# Fitting a minibinder to a strand and helix of a DUF2845 protein

The surface this binder covers is an exposed β-strand and the helix beside it, on a DUF2845 domain-containing protein from Pseudomonadota. The 77-residue minibinder pairs its fourth strand with that strand and lays its own helix against the target's.

Target sequence: MKKALARTAACLALCAAAGLANAAPQCSGEAVSRAKKLLTFHFGEDDRIRIRPDVKELPPIRNPANKKQQFKVLEVWGSVYKGEYRMRLIYFVSGNDCTLMGQEILEYANL

Starting binder: MEIEVKIEKDGDIYIFSFFIKVDGKKYFIEEKIVRRKDEIKFYFSAEMPPPLSEKISEIFDIVTELAYKIYKEKILQ

Predicted complex (target, then binder):
Amino acid sequence: MKKALARTAACLALCAAAGLANAAPQCSGEAVSRAKKLLTFHFGEDDRIRIRPDVKELPPIRNPANKKQQFKVLEVWGSVYKGEYRMRLIYFVSGNDCTLMGQEILEYANL
Amino acid sequence: MEIEVKIEKDGDIYIFSFFIKVDGKKYFIEEKIVRRKDEIKFYFSAEMPPPLSEKISEIFDIVTELAYKIYKEKILQ
């Protein structure tokens, strides 16, 4: 049951890659979900929107309004039709809580 | 919820400044849309302690939708 909710096919592909790498970055699930929302706002609703499950952690950034806070930066790629999109989701992490502090989207490819 | 938006144009850059009041708390979100790249960057700045869990996510949904609606209807025509 819970394994079906984790999209078994994606888990199998990710497990094969993860055998060589560490576990997914903290907040990855939140980042994938937010990336889908962001791409939907950007492009419009479309059943062909696909969010890649391989989340990349980038160097953290410092909150310019509070230099004592660092934000986790997660890069997520998505595609729809001919377009490829780089999204960066920015989180303040406190314990197990991931609070969205920023979002970026850039269209890269037009095929 | 109360939302005030100010829009400035600086060449190819459209700057949306969102001033939000929710439950006595203030938030500021700046969004820049660069016409050449169709790029949007959102940065939350607040004096309130995190986490604001679902409230923050809802605020980002609202301002994102509003910015794209304004951009598409009034700027890209």

Nothing here is measured: all structures and binding outcomes are predictions. Each round makes replacements in the working design, meaning the best so far. Target residues are always labelled as such; all others are the binder's.

## Round 1

Tryptophan goes in place of Glu39, tyrosine in place of Phe42 and arginine in place of Glu65. Strand residues Glu39 and Phe42 touch target Leu106 and Gln103 respectively, while helical Glu65 meets target Phe41. The predicted outcome is a loss of binding. The binder shifts, and Tyr42 pairs its backbone with target Glu104 instead of Gln103, suggesting a less suitable strand alignment.

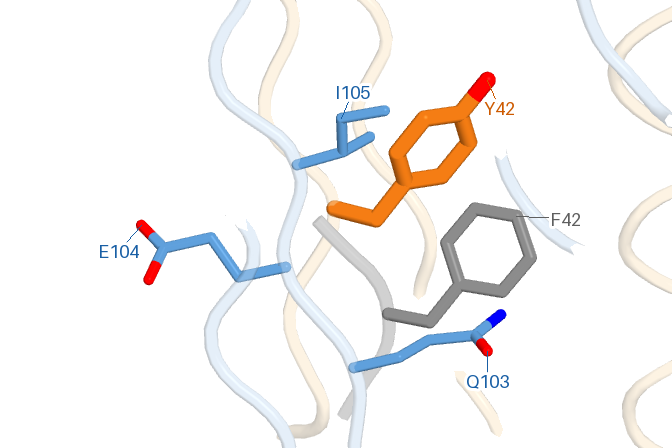
Tyrosine (orange) in place of Phe42 (gray, overlaid on the new pose), with target Gln103, Glu104 and Ile105 in blue. Dashes in these pictures mark polar contacts in a single prediction; the text goes by what most predictions agree on, which may be fewer bonds.

## Round 2

Aspartate replaces Phe42, tryptophan replaces Phe44, which rests on target Met101, and glutamate replaces Ser57, which grazes target Arg34. Modelled binding seems weaker than for the working design. Asp42 and Trp44 each add a hydrogen bond, but Ile56 leaves target Thr99. Partly burying a charge may cost more than those bonds repay.

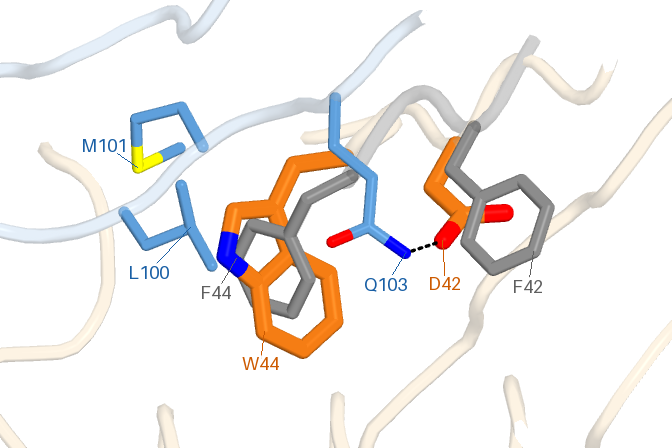
Aspartate in place of Phe42 and tryptophan in place of Phe44, with target Met101 and Gln103.

## Round 3

Leucine goes in place of Ile40, whose backbone pairs with target Ile105. This replacement weakens predicted binding. Leu40 loses that pairing and leans on target His42. Isoleucine's β-branched shape probably holds the strand in position better.

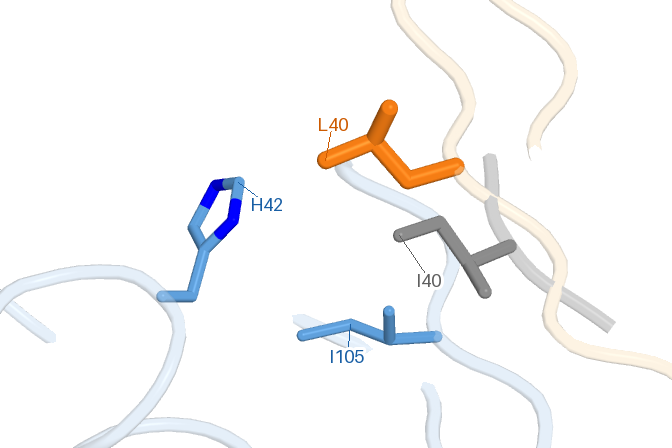
Leucine in place of Ile40, with target His42 and Ile105.

## Round 4

Phenylalanine replaces strand-pairing Ile40, and asparagine replaces both Lys37, in a loop with no lasting contact, and helical Tyr68, which covers target Phe41 and His42. For predicted binding, the combination is very detrimental. No reliable complex emerges, perhaps because strand and helix anchors change together.

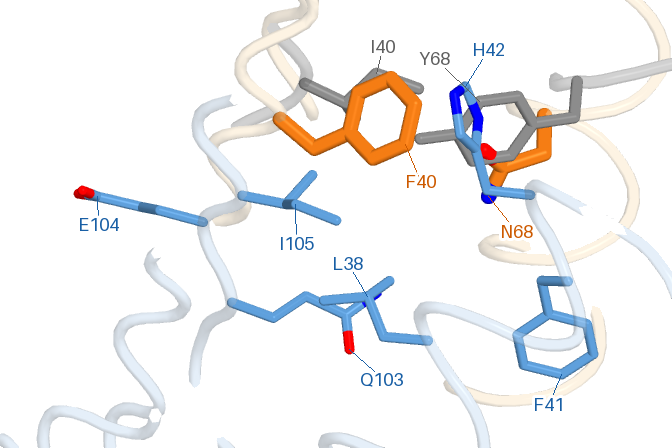
Phenylalanine in place of Ile40 and asparagine in place of Tyr68, with target Phe41, His42 and Ile105.

## Round 5

Aspartate goes in place of Thr64, a helix residue that touches target Phe41 and hydrogen-bonds to target Gln103. The computed outcome is a large loss of binding. The binder cannot be placed with confidence; this snug site likely accepts a hydroxyl much more readily than a charge.

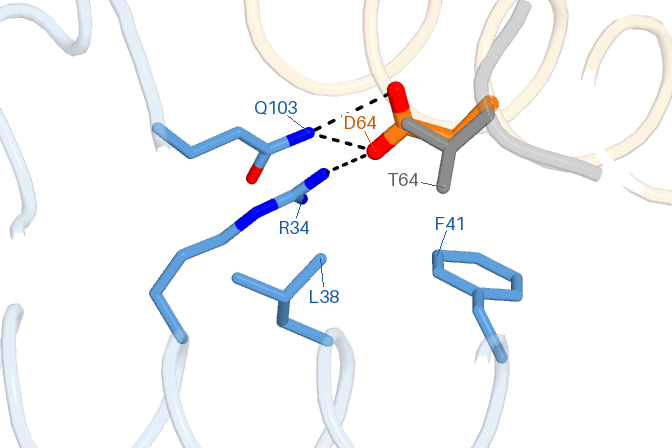
Aspartate in place of Thr64, with target Phe41 and Gln103.

## Round 6

Tryptophan replaces Phe42, opposite target Gln103, while lysine replaces Leu52 and threonine replaces Ile56, which respectively graze and rest on target Thr99. Predicted binding seems far weaker than for the working design. Trp42 loses the backbone pairing, Thr56 makes no lasting contact, and Tyr68 drops its hydrogen bond to target His42. Crowding and reduced hydrophobic packing could both contribute.

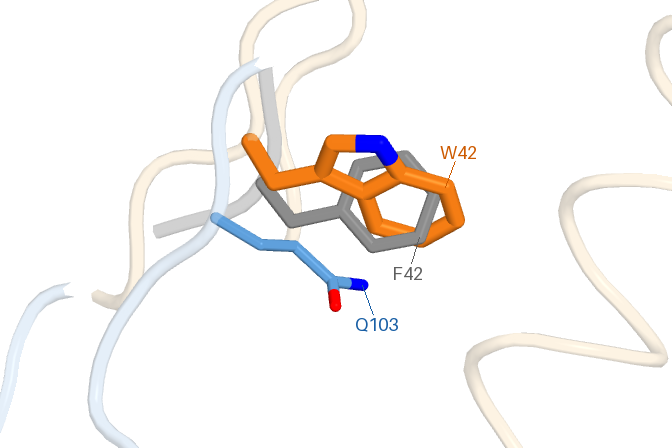
Tryptophan in place of Phe42, with target Gln103.

## Round 7

Glutamate goes in place of Lys41, a strand residue brushing target Gln103 and Glu104. This leaves predicted binding about as it is, and lysine stays. Glu41 only grazes target Ile105, so charge here appears to matter little.

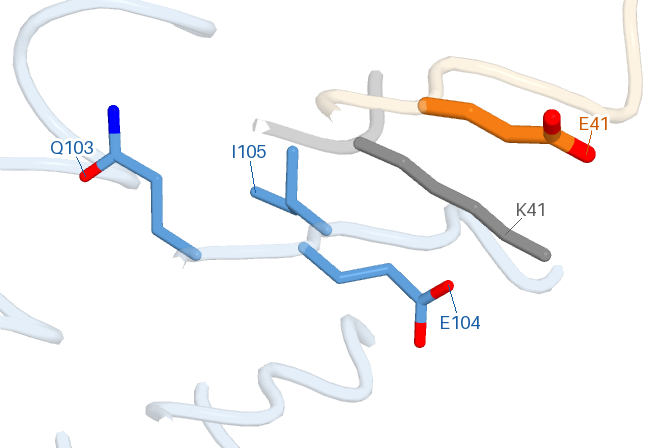
Glutamate in place of Lys41, with target Gln103, Glu104 and Ile105.

## Round 8

Serine goes in place of Phe42, which lies against target Gln103 and pairs with its backbone. For predicted binding this is beneficial, and Ser42 joins the working design. Both contacts survive, and Ile40 now nestles against target Ile105. A small, neutral side chain may let the strands settle together.

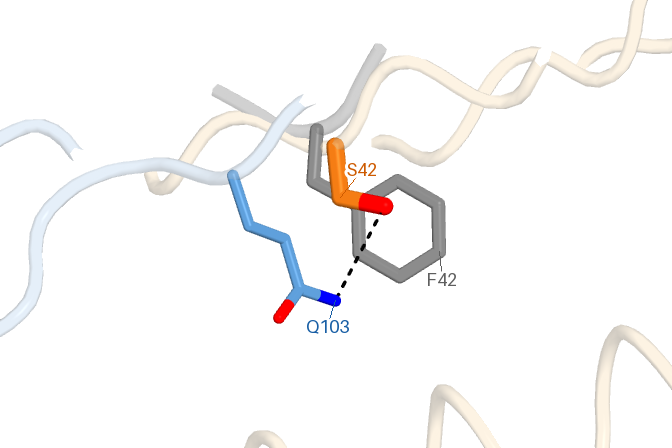
Serine in place of Phe42, with target Gln103.

## Round 9

Tyrosine goes in place of Lys41, which now lies along target Glu104. The modelled outcome is a loss of binding. Tyr41 finds no stable partner, and Tyr43 comes off target Ile90. Since glutamate is tolerated here, a flexible chain may fit better than a rigid ring.

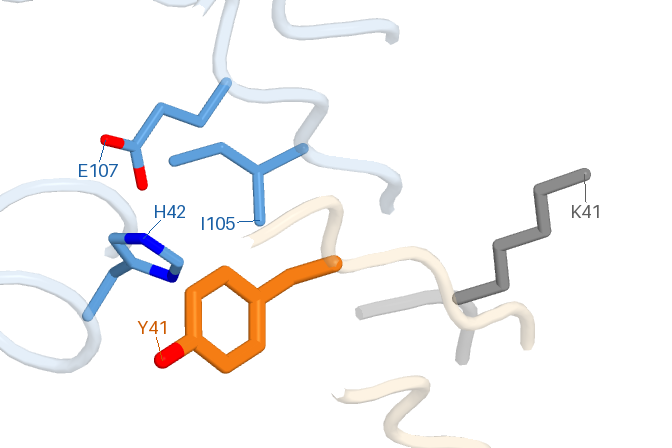
Tyrosine in place of Lys41, with target His42, Ile105 and Glu107.

## Round 10

Serine goes in place of Ile40, which both pairs with and presses against target Ile105. Computed binding seems far weaker than for the working design. Ser40 trades both contacts for a hydrogen bond to target Glu107, apparently a poor substitute for a hydrophobic strand anchor.

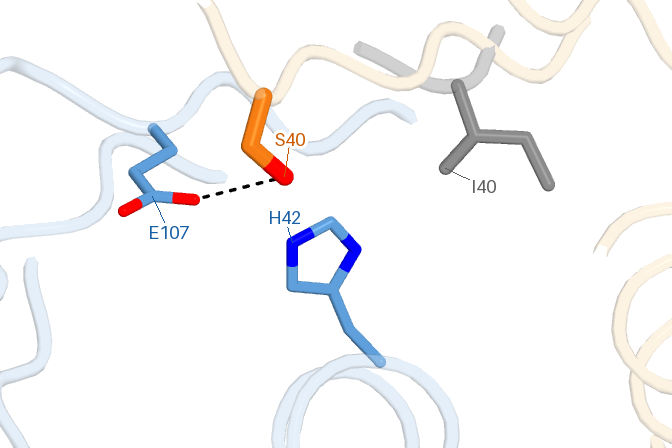
Serine in place of Ile40, with target His42 and Glu107.

## Round 11

Methionine replaces Lys41, beside target Glu104; lysine replaces loop residue Pro49, on target Phe92; and isoleucine replaces helical Phe60, which spans target Leu100 through Gln103. Together they greatly weaken predicted binding. Met41 moves to target Leu106, Lys49 has no regular partner, and Ile60 reaches only target Leu100. Losing the broad aromatic surface is one plausible cause.

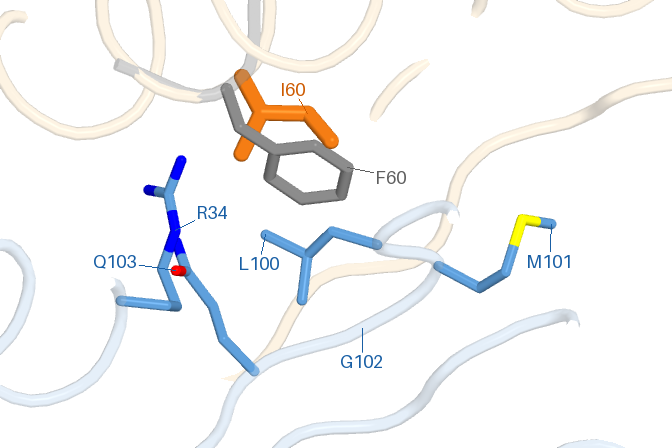
Isoleucine in place of Phe60, with target Leu100 through Gln103.

## Round 12

Lysine goes in place of Glu31, on the third strand, which only skims target Gln103. For modelled binding this is severely detrimental. No dependable bound arrangement results, and so faint a contact does not explain why.

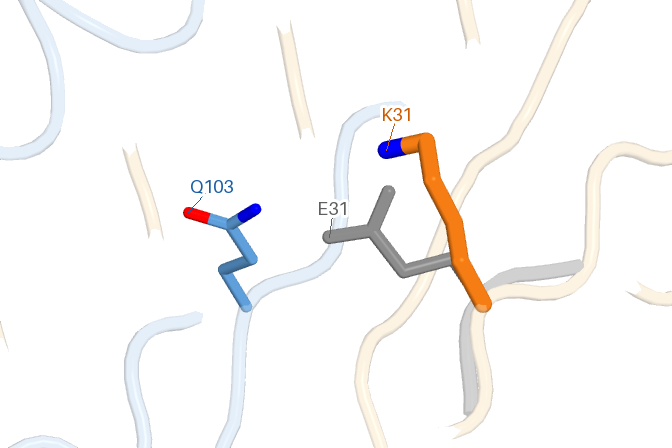
Lysine in place of Glu31, with target Gln103.

## Round 13

Aspartate goes in place of Glu65, which leans on target Phe41. The predicted outcome is a loss of binding. Asp65 still meets that ring, so the contacts offer no clear explanation, though a shorter chain may cover it less well.

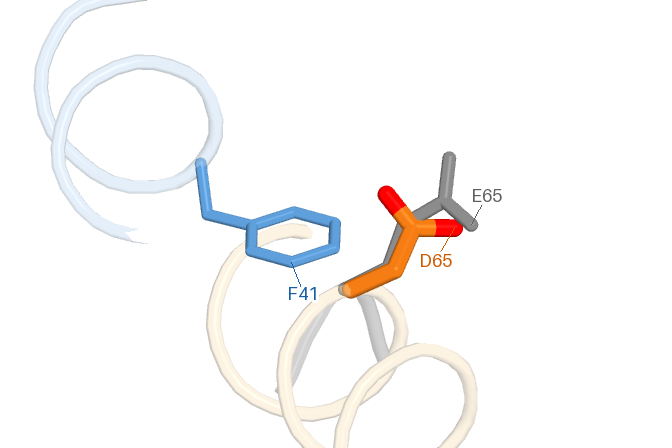
Aspartate in place of Glu65, with target Phe41.

## Round 14

Asparagine replaces Pro49, on target Phe92, while glutamate replaces Tyr68 and serine replaces Lys72, both hydrogen-bonded to target His42. Predicted binding seems much weaker than for the working design. The binder shifts, Asn49 leaves target Phe92 and Ser72 loses contact. Glu68 keeps a hydrogen bond but loses the packing, hinting that tyrosine's ring matters.

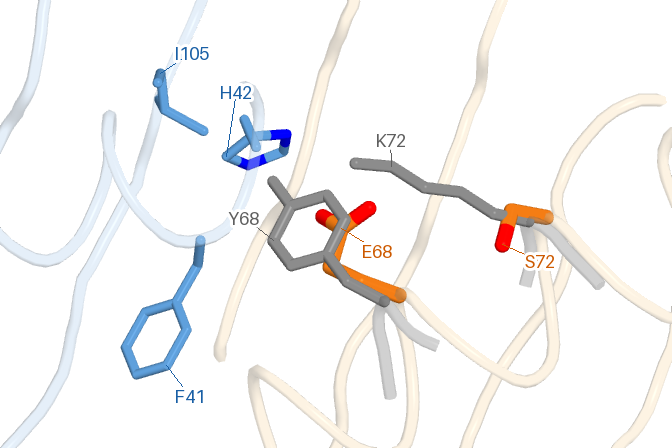
Glutamate in place of Tyr68 and serine in place of Lys72, with target Phe41 and His42.

## Round 15

Alanine replaces Ile40, valine replaces Thr64 and glutamate replaces Pro49; the old residues touch target Ile105, Phe41 and Phe92 respectively. The set sharply weakens computed binding. The complex becomes too uncertain to interpret, and with three contact sites changed, no single replacement can be blamed.

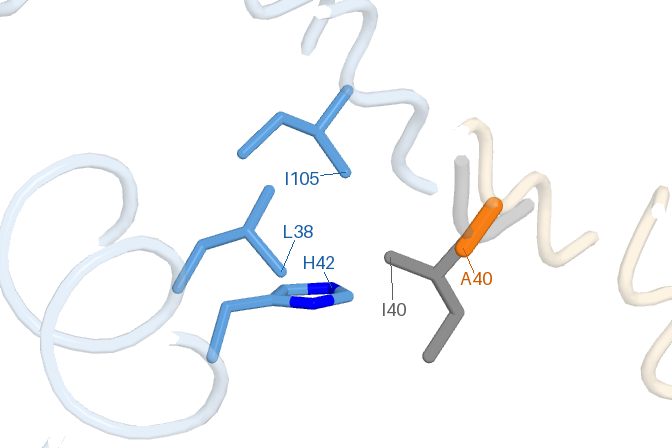
Alanine in place of Ile40, with target Leu38, His42 and Ile105.

## Round 16

Phenylalanine replaces loop residue Met48, which grazes target Gln69; alanine replaces helical Asp61, salt-bridged to target Arg34 and Lys37; and methionine replaces Tyr68, on target Phe41 and His42. For predicted binding this is strongly detrimental. The binder shifts, and Phe48 gains target Phe92 and Met101. That probably cannot offset losing both salt bridges, the contact with target His42 and most of Phe60's packing.

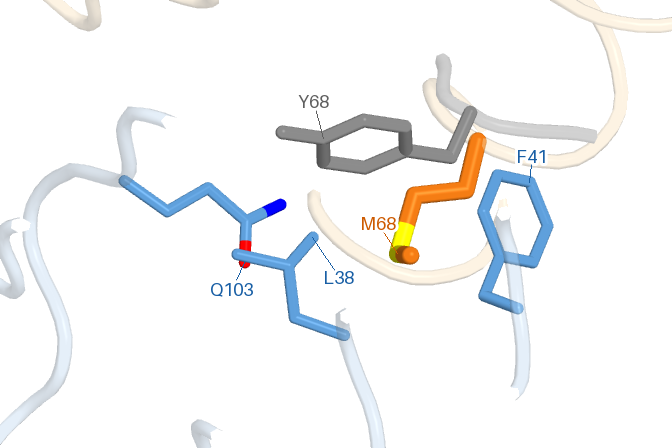
Methionine in place of Tyr68, with target Leu38, Phe41 and Gln103.

## Round 17

Methionine replaces Ser45, a loop residue without a steady partner; asparagine replaces Met48, near target Gln69; and tryptophan replaces Phe60, across target Leu100 through Gln103. The predicted outcome is a gain in binding, and all three are kept.

Trp60 covers the same stretch and adds a hydrogen bond to the backbone of target Leu100, which phenylalanine's ring cannot supply. Met45 and Asn48 hardly engage, but the backbones of Ala46 and Glu47 now bond to target Asn63 and Asn66, and Pro49 reaches target Phe71. These additions seem to outweigh packing lost at Ile40, Ser42 and Ile56, though the credit cannot be divided among the replacements.

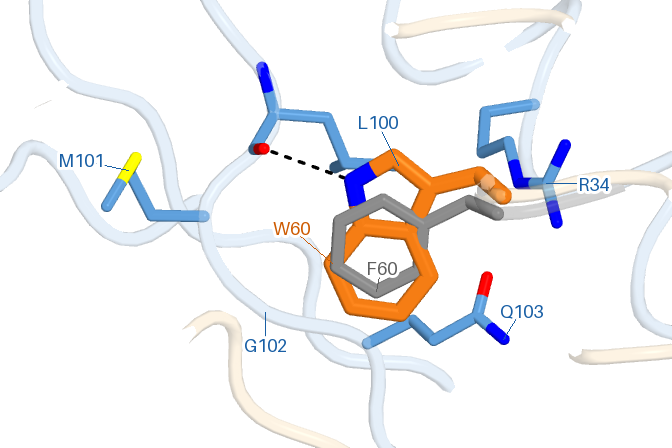
Tryptophan in place of Phe60, with target Arg34 and Leu100 through Gln103.

## What this target wants

The best design carries Ser42, Met45, Asn48 and Trp60, and is predicted to bind far better than the start, with a confidently modelled interface.

Final binder: MEIEVKIEKDGDIYIFSFFIKVDGKKYFIEEKIVRRKDEIKSYFMAENPPPLSEKISEIWDIVTELAYKIYKEKILQ

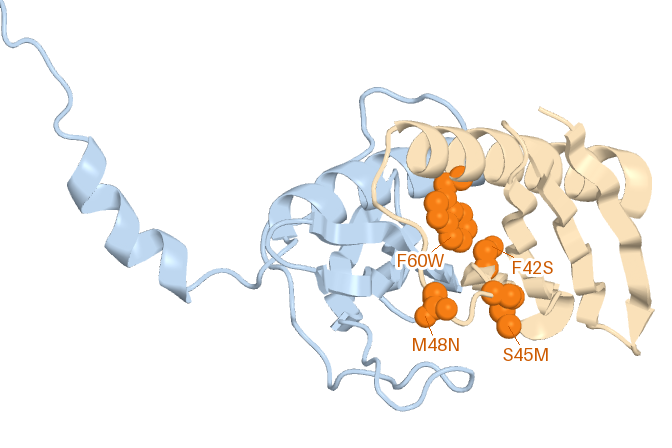
The final complex, with the target pale blue, the binder pale orange and changed side chains as orange spheres.

The predictions favor a strand paired with target Met101 through Glu107, carrying β-branched, hydrophobic Ile40, a flexible residue at 41 and a small, neutral one at 42. Tyr43, Phe44 and Pro49 add nonpolar packing. On the helix they favor a broad aromatic at 60, acidic Asp61 facing target Arg34 and Lys37, neutral Thr64, and Glu65 and aromatic Tyr68 around target Phe41.

Single replacements argue against leucine or serine at 40, tyrosine at 41, aspartate at 64 or 65, and lysine at 31. Combined replacements suggest, less firmly, avoiding extra bulk or charge at 42 and keeping Pro49, Asp61 and the rings at 60 and 68.